# Sequence changes in a nanobody designed against translation initiation factor IF-1

The target was translation initiation factor IF-1 from Chlorobium luteolum: MAKEEAIEIEGVILEALPNAQFKVKLENSLEVLAHVSGKIRMHYIRILPGDKVKVQISPYDISKGRITYRYK

The starting design was a nanobody of 113 residues: QVQLQESGGGLVQPGGSLRLSCAASGTTLSRNITGWYRQAPGKERELVASIFPLGLTNYAESVEGRFTISRDNVKNTLYLQMNSLKPEDTAMYYCRDFTRKSWGQGTQVTVSS

The predicted pose of the binder on its target:
Amino acid sequence: MAKEEAIEIEGVILEALPNAQFKVKLENSLEVLAHVSGKIRMHYIRILPGDKVKVQISPYDISKGRITYRYK
Amino acid sequence: QVQLQESGGGLVQPGGSLRLSCAASGTTLSRNITGWYRQAPGKERELVASIFPLGLTNYAESVEGRFTISRDNVKNTLYLQMNSLKPEDTAMYYCRDFTRKSWGQGTQVTVSS
């Protein structure tokens, strides 16, 4: 199943970019480009630098991620 | 229930080597982002190295070229080979499963002349 292939890791938002994309520093210190999930957009959740987030990463393309949750 | 058990720490002279092991149960390390942290007395815990499911690795600048992270998928065990050890490497070393957000109990590494 597609869910079993996604890798989850926490990170902190470094910078907001155009088109609802964000630079995120993952807990393992790597930086990735991440977009917000449709759920986050549908609930009008604002994502700001410094926010702690959960990021899903494909094992086949680790340069990109999907933000699925904002903590606090 | 995830359990991470570190071993292999000890006392070593500068320039020496140690290999740390982290045996895992309740999680499959090859499916997760995993790694090693260390914490010296009075200092904040810092990332040492991490490894992705398909083998990509990331190292702190202070250890790059001296330490090597690796994983044995059959034994479900994470390793840290530490070469050219320095007194500054003295710390408690912790295994971390970033995906399951789990810690091991730590193993002490002491480098002294």
């Amino acid at each position: 199943m597609a869910k079993e292939e996604a890798i989850e890791i926490e990170g902190v938002i470094l910078e907001a970019l155009p088109n609802a994309q964000f630079k995120v520093k993952l807990e393992n210190s790597l930086e990735v480009l991440a977009h917000v999930s449709g759920k986050i957009r549908m609930h009008y959740i604002r994502i700001l630098p410094g926010d702690k987030v959960k990021v899903q990463i494909s094992p086949y393309d680790i340069s990109k991620g999907r933000i699925t949750y904002r903590y606090k | 229930q995830v359990q991470l058990q570190e071993s292999g720490g000890g006392l070593v002279q500068p320039g020496g080597s140690l290999r740390l092991s982290c045996a895992a149960s309740g999680t499959t390390l090859s499916r997760n982002i995993t790694g090693w942290y260390r914490q010296a007395p009075g200092k904040e815990r810092e990332l040492v190295a991490s490894i992705f499911p398909l083998g990509l690795t990331n190292y702190a600048e202070s250890v790059e070229g001296r330490f090597t992270i690796s994983r044995d998928n059959v034994k479900n065990t994470l390793y840290l080979q530490m070469n050219s050890l320095k007194p500054e490497d003295t710390a408690m070393y912790y295994c971390r499963d970033f995906t399951r957000k789990s810690w091991g109990q730590g193993t002490q590494v002491t480098v002294s002349s």

The site combined a hydrophobic patch, formed by the target's Ile7, Ile9, Leu30 and Ile62, with a loop carrying Glu27 and Asn28. The target's Glu8 and Glu10 lay on one side, and Pro59 and Tyr60 on another. The nanobody met this surface with all three CDR loops and its framework residues Tyr37 and Leu47. Numbering is sequential along each chain.

All structures and all effects of sequence changes were computed rather than measured. Each variant was built on, and compared with, the best design up to that point, called the template.

## 1. R31P and L54F

In the starting design, Arg31 of CDR1 grazed the target's Ile7, and Leu54 of CDR2 rested against the target's Tyr60. With R31P and L54F together, the nanobody was predicted to bind more weakly, and neither change was kept. Pro31 still grazed Ile7, but Phe54 met Pro59 in place of Tyr60, and the binder's Ile33 lost contact with the target's Asn28. Either a stiffer CDR1 or a bulkier CDR2 could have been responsible.

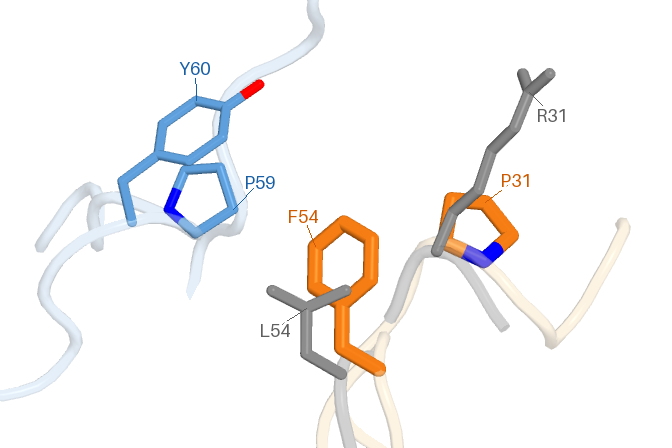
The R31P and L54F changes, with old side chains in gray, new ones in orange and the target's Pro59 and Tyr60 in blue. In every panel, a dashed line is a polar contact in that particular model; the text follows the consensus of the predictions, so the two can differ.

## 2. K101L

K101L replaced a CDR3 lysine that lay against the target's Glu10 and formed a salt bridge with it. Predicted binding was essentially unchanged, so the template stood. Leu101 kept the packing without the charge, and the binder's Leu54 gained contact with the target's Pro59. The salt bridge apparently contributed little, as is common where water competes for both partners.

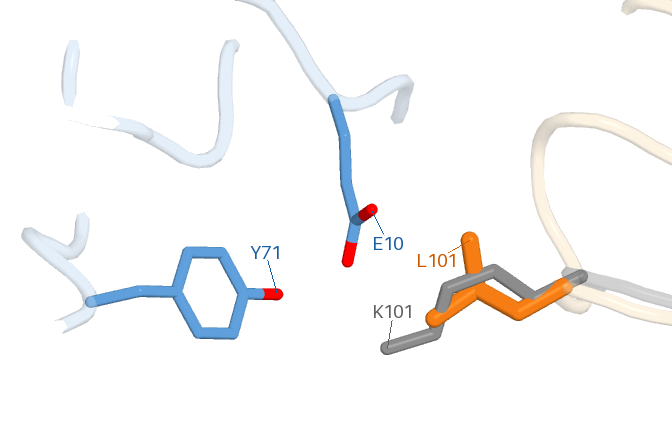
The K101L change beside the target's Glu10 and Tyr71.

## 3. R31E

R31E reversed the charge of the CDR1 arginine that brushed the target's Ile7. There was no clear predicted gain or loss, and Arg31 was retained. Glu31 made the same glancing contact, suggesting that this position was too peripheral for its charge to matter.

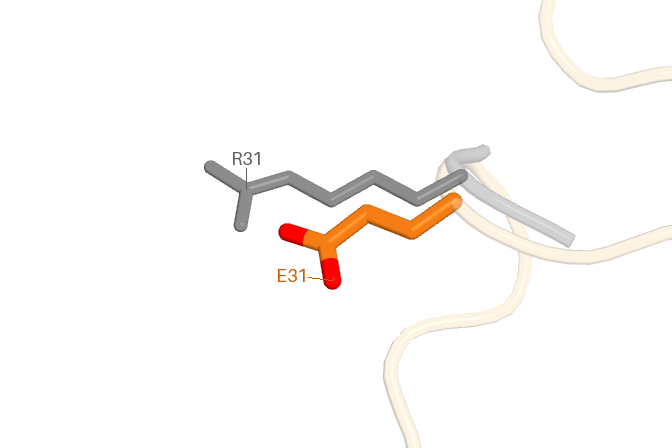
The R31E change, with no target residue close enough to be drawn.

## 4. F98H and K101N

F98H and K101N both altered CDR3, where Phe98 packed against the target's Ile9, Glu27 and Asn28, and Lys101 paired with Glu10. The result was a large predicted loss, and the variant was discarded. No reliable arrangement of the complex emerged. Since the salt bridge had seemed dispensable in variant 2, placing a polar histidine against Ile9 was the likelier cause, although the changes were not separated.

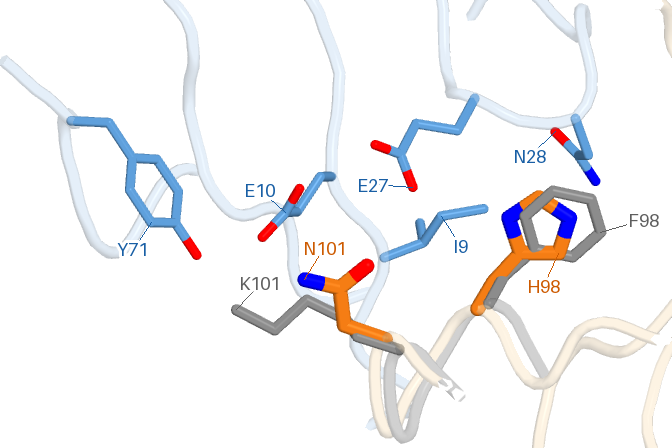
The F98H and K101N changes near the target's Ile9, Glu10, Glu27 and Asn28.

## 5. F98R

F98R put an arginine in place of the phenylalanine spanning the target's Ile9, Glu27 and Asn28. This variant was a far poorer predicted binder and was dropped. Its position on the target could not be established with confidence. Although the nearby Glu27 might seem to invite a positive charge, it was already paired with the binder's Arg96, and covering Ile9 probably called for a nonpolar side chain.

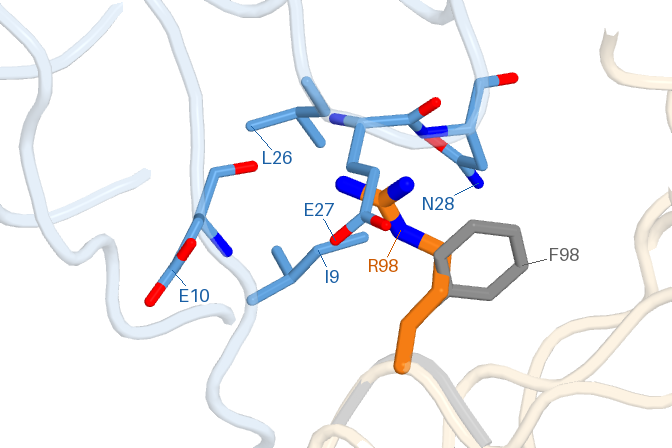
The F98R variant laid onto the earlier design's pose, near the target's Ile9, Glu10, Glu27 and Asn28.

## 6. I33Q

Ile33 of CDR1, which contacted the target's Ile7, Ile9 and Asn28, was changed in I33Q. Predicted binding became much weaker, and the template was unchanged. The variant found no dependable binding position. An amide pressed between isoleucines would give up water with few hydrogen bonds in return, which may explain the loss.

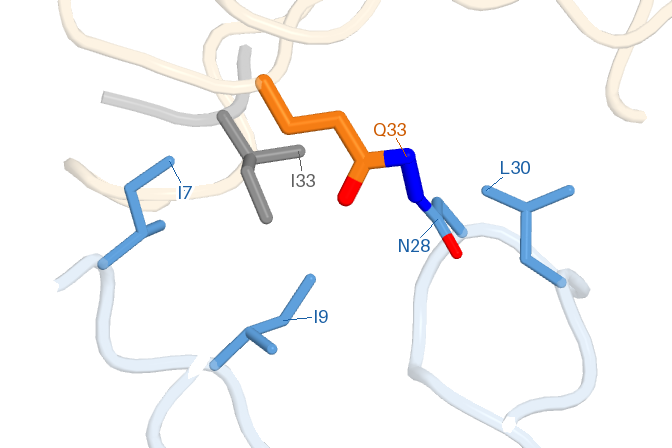
The I33Q change among the target's Ile7, Ile9, Asn28 and Leu30.

## 7. S50D and L56I

S50D and L56I were made in CDR2, where Ser50 packed against and hydrogen bonded to the target's Asn28, and Leu56 touched Ile62. The pair was predicted to bind far more weakly and was set aside. The modelled complex was too uncertain to assign contacts. Burying a carboxylate beside Asn28 seemed more disruptive than exchanging leucine for its isomer, but neither change was tested alone.

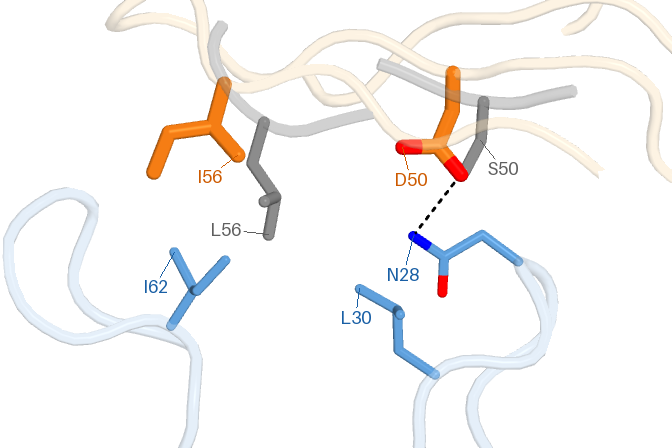
The S50D and L56I changes facing the target's Asn28, Leu30 and Ile62.

## 8. I33F

I33F introduced an aromatic ring where the binder's isoleucine met the target's Ile7, Ile9 and Asn28. A large predicted loss followed, so Ile33 stayed. No convincing docked arrangement was obtained. Taken with I33Q, this suggested that the position needed the compact shape of isoleucine as well as its nonpolar character.

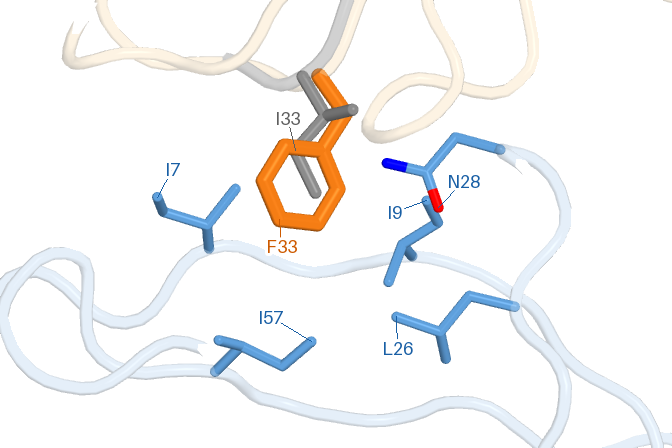
The I33F change near the target's Ile7, Ile9, Leu26, Asn28 and Ile57.

## 9. F52Y and T99H

F52Y altered a CDR2 ring lying on the target's Leu30 and Ile62. T99H replaced a CDR3 threonine that packed against the target's Glu8 and hydrogen bonded to its backbone. This variant was predicted to bind more tightly and became the template.

Tyr52 preserved the hydrophobic contacts and added a hydrogen bond to Asn28. His99 stayed against Glu8 without the backbone bond, and the binder's Leu54 gained contact with Pro59. The tyrosine hydroxyl offered a plausible explanation, adding a polar partner at no cost in packing, but the credit could not be divided between the changes.

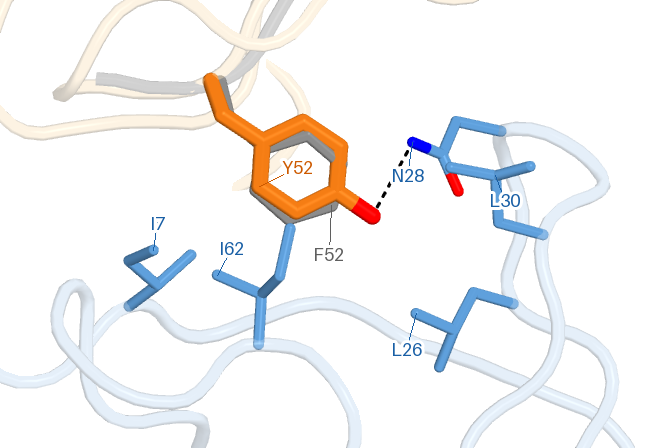
The F52Y change beside the target's Asn28, Leu30 and Ile62.

## 10. F98M

F98M exchanged the CDR3 ring that covered the target's Ile9, Glu27 and Asn28 for a methionine. The change gave a predicted gain and was carried forward. Met98 touched the same residues, while the hydrogen bond from the binder's Tyr37 moved from the backbone of Glu27 to its side chain. Unlike histidine or arginine, methionine kept the position nonpolar, and its flexibility may have allowed a closer fit than phenylalanine did.

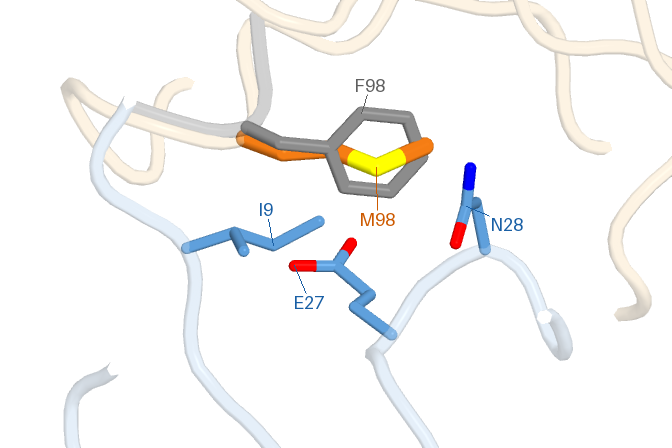
The F98M change against the target's Ile9, Glu27 and Asn28.

## 11. I33F and S50D

I33F and S50D were combined on the new template, in which Ile33 contacted the target's Ile7, Ile9 and Asn28, and Ser50 hydrogen bonded to Asn28. The variant was a much poorer predicted binder and was not retained.

Phe33 touched Ile7, Ile9, Leu30 and Ile62 but left Asn28, to which Asp50 still bonded. The binder's His99 gained a bond to the Glu8 backbone. However, Tyr52 lost its bond to Asn28, and Leu54 parted from both Pro59 and Tyr60. The larger ring, the new charge or both probably displaced CDR2.

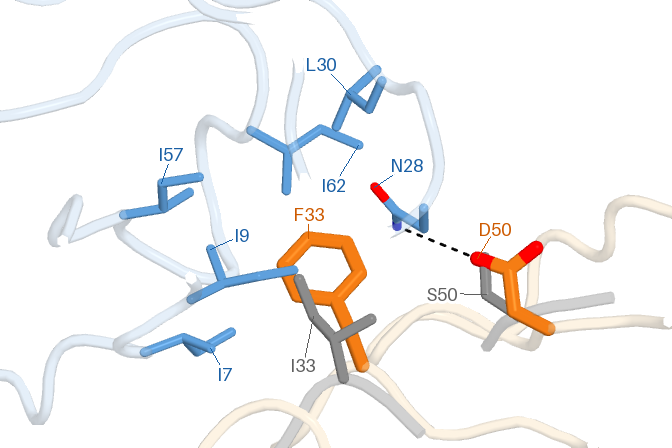
The I33F and S50D changes among the target's Ile7, Ile9, Asn28, Leu30 and Ile62.

## 12. S50H

S50H enlarged the CDR2 serine that hydrogen bonded to the target's Asn28. It was predicted to bind much more weakly, and the serine was kept. The binding geometry became uncertain. Histidine can also form hydrogen bonds, but its ring was probably too large for the space beside Asn28.

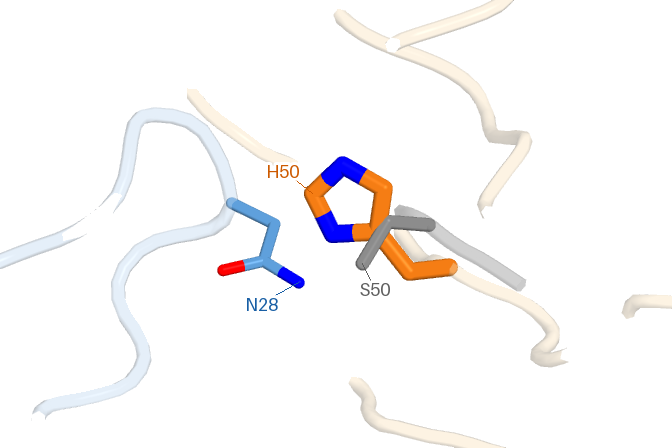
The S50H change next to the target's Asn28.

## 13. R31K and S50A

R31K replaced the arginine that now skimmed the target's Glu4 and Ile7, while S50A removed the hydroxyl bonded to Asn28. Together they caused a large predicted loss, leaving the template as it was. No trustworthy complex was modelled. Position 31 had tolerated even charge reversal, so the missing hydroxyl was the more likely cause, though it was not isolated.

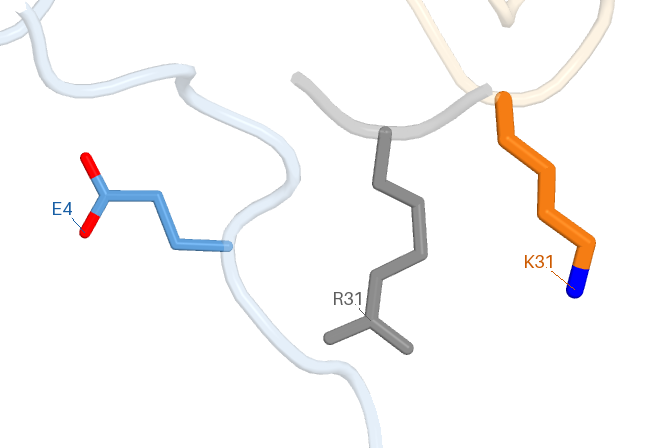
The R31K change near the target's Glu4.

## 14. L54F

L54F was made alone, at a leucine that by then contacted both Pro59 and Tyr60 of the target. The variant was a poorer predicted binder, and Leu54 remained. Phe54 lay against Ile7 and Pro59 and, as in variant 1, no longer touched Tyr60. Leucine thus appeared to fit this edge of the site better than a rigid ring.

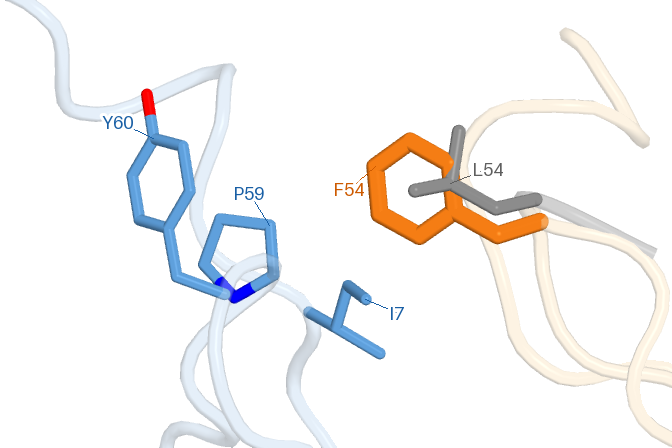
The L54F change near the target's Ile7, Pro59 and Tyr60.

## 15. Y52R

Y52R replaced the CDR2 tyrosine that bonded to the target's Asn28 and covered Leu30 and Ile62. Binding was predicted to be far weaker, and the change was not adopted. The variant could not be placed reliably on the target. Arginine can donate hydrogen bonds, but it probably brought an unwelcome charge to a hydrophobic surface that both phenylalanine and tyrosine had suited.

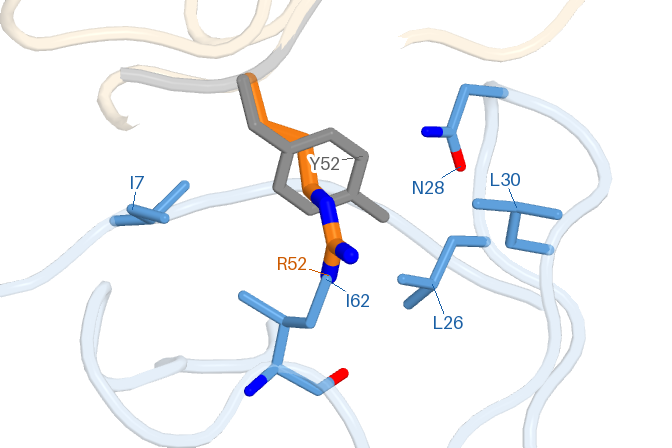
The Y52R variant laid onto the earlier design's pose, near the target's Ile7, Asn28, Leu30 and Ile62.

## 16. N32S

N32S shortened a CDR1 residue that had no consistent contact with the target. The variant was predicted to bind more tightly and replaced the template. Ser32 only grazed the target's Ile7. Elsewhere, the binder's His99 gained packing against Ile7 and a bond to the Glu8 backbone, and Pro53 took over the Pro59 contact from Leu54. The serine's own contact hardly explained the gain, which may have come from a resettling of neighbouring loops.

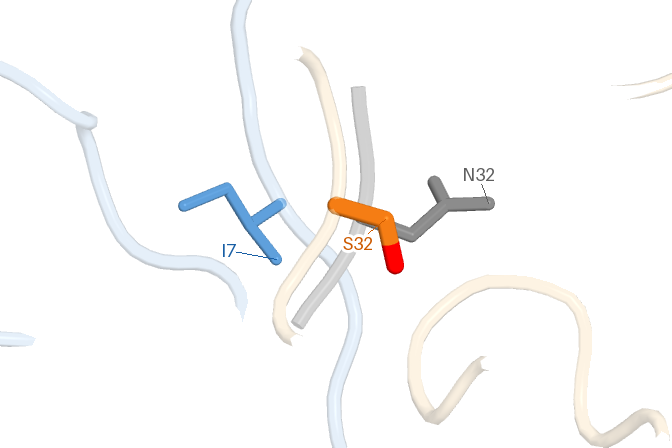
The N32S change near the target's Ile7.

## The final design and the target's preferences

Variant 16, carrying N32S, F52Y, F98M and T99H, was the best design overall. It had a confidently modelled interface and was a far better predicted binder than the starting design.

Its sequence was: QVQLQESGGGLVQPGGSLRLSCAASGTTLSRSITGWYRQAPGKERELVASIYPLGLTNYAESVEGRFTISRDNVKNTLYLQMNSLKPEDTAMYYCRDMHRKSWGQGTQVTVSS

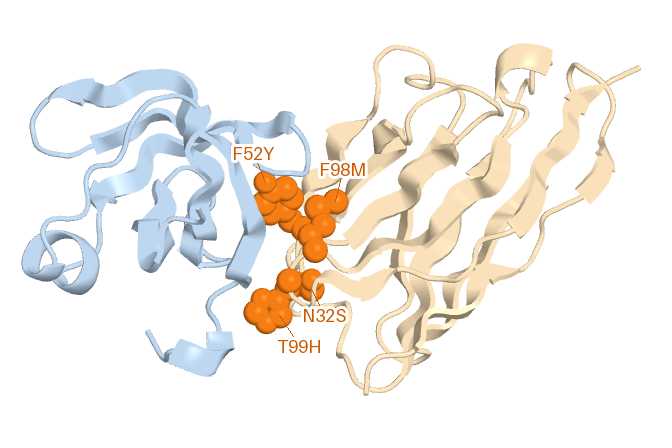
The final complex, with the target in pale blue, the binder in pale orange and side chains that differ from the start as orange spheres.

The predictions favored well-fitted nonpolar cover for the target's Ile7, Ile9, Leu30 and Ile62. This meant isoleucine at binder position 33, an aromatic ring at 52 and a nonpolar side chain at 98, preferably methionine. They also favored neutral hydrogen bonding partners around the target's Asn28, supplied by Ser50, Tyr52 and Asn58. The binder's Tyr37 and Arg96 engaged Glu27, although neither they nor Asn58 were varied.

At the periphery, the predictions favored leucine over phenylalanine at binder position 54 and serine over asparagine at 32. Histidine at 99 accompanied a predicted gain, while the charges at 31 and 101 mattered little. The changes to avoid were glutamine or phenylalanine at 33, arginine at 52 or 98, and histidine at 50. More broadly, every variant that replaced Ser50 was a far poorer predicted binder, which argued for keeping a small, uncharged hydroxyl side chain facing the target's Asn28.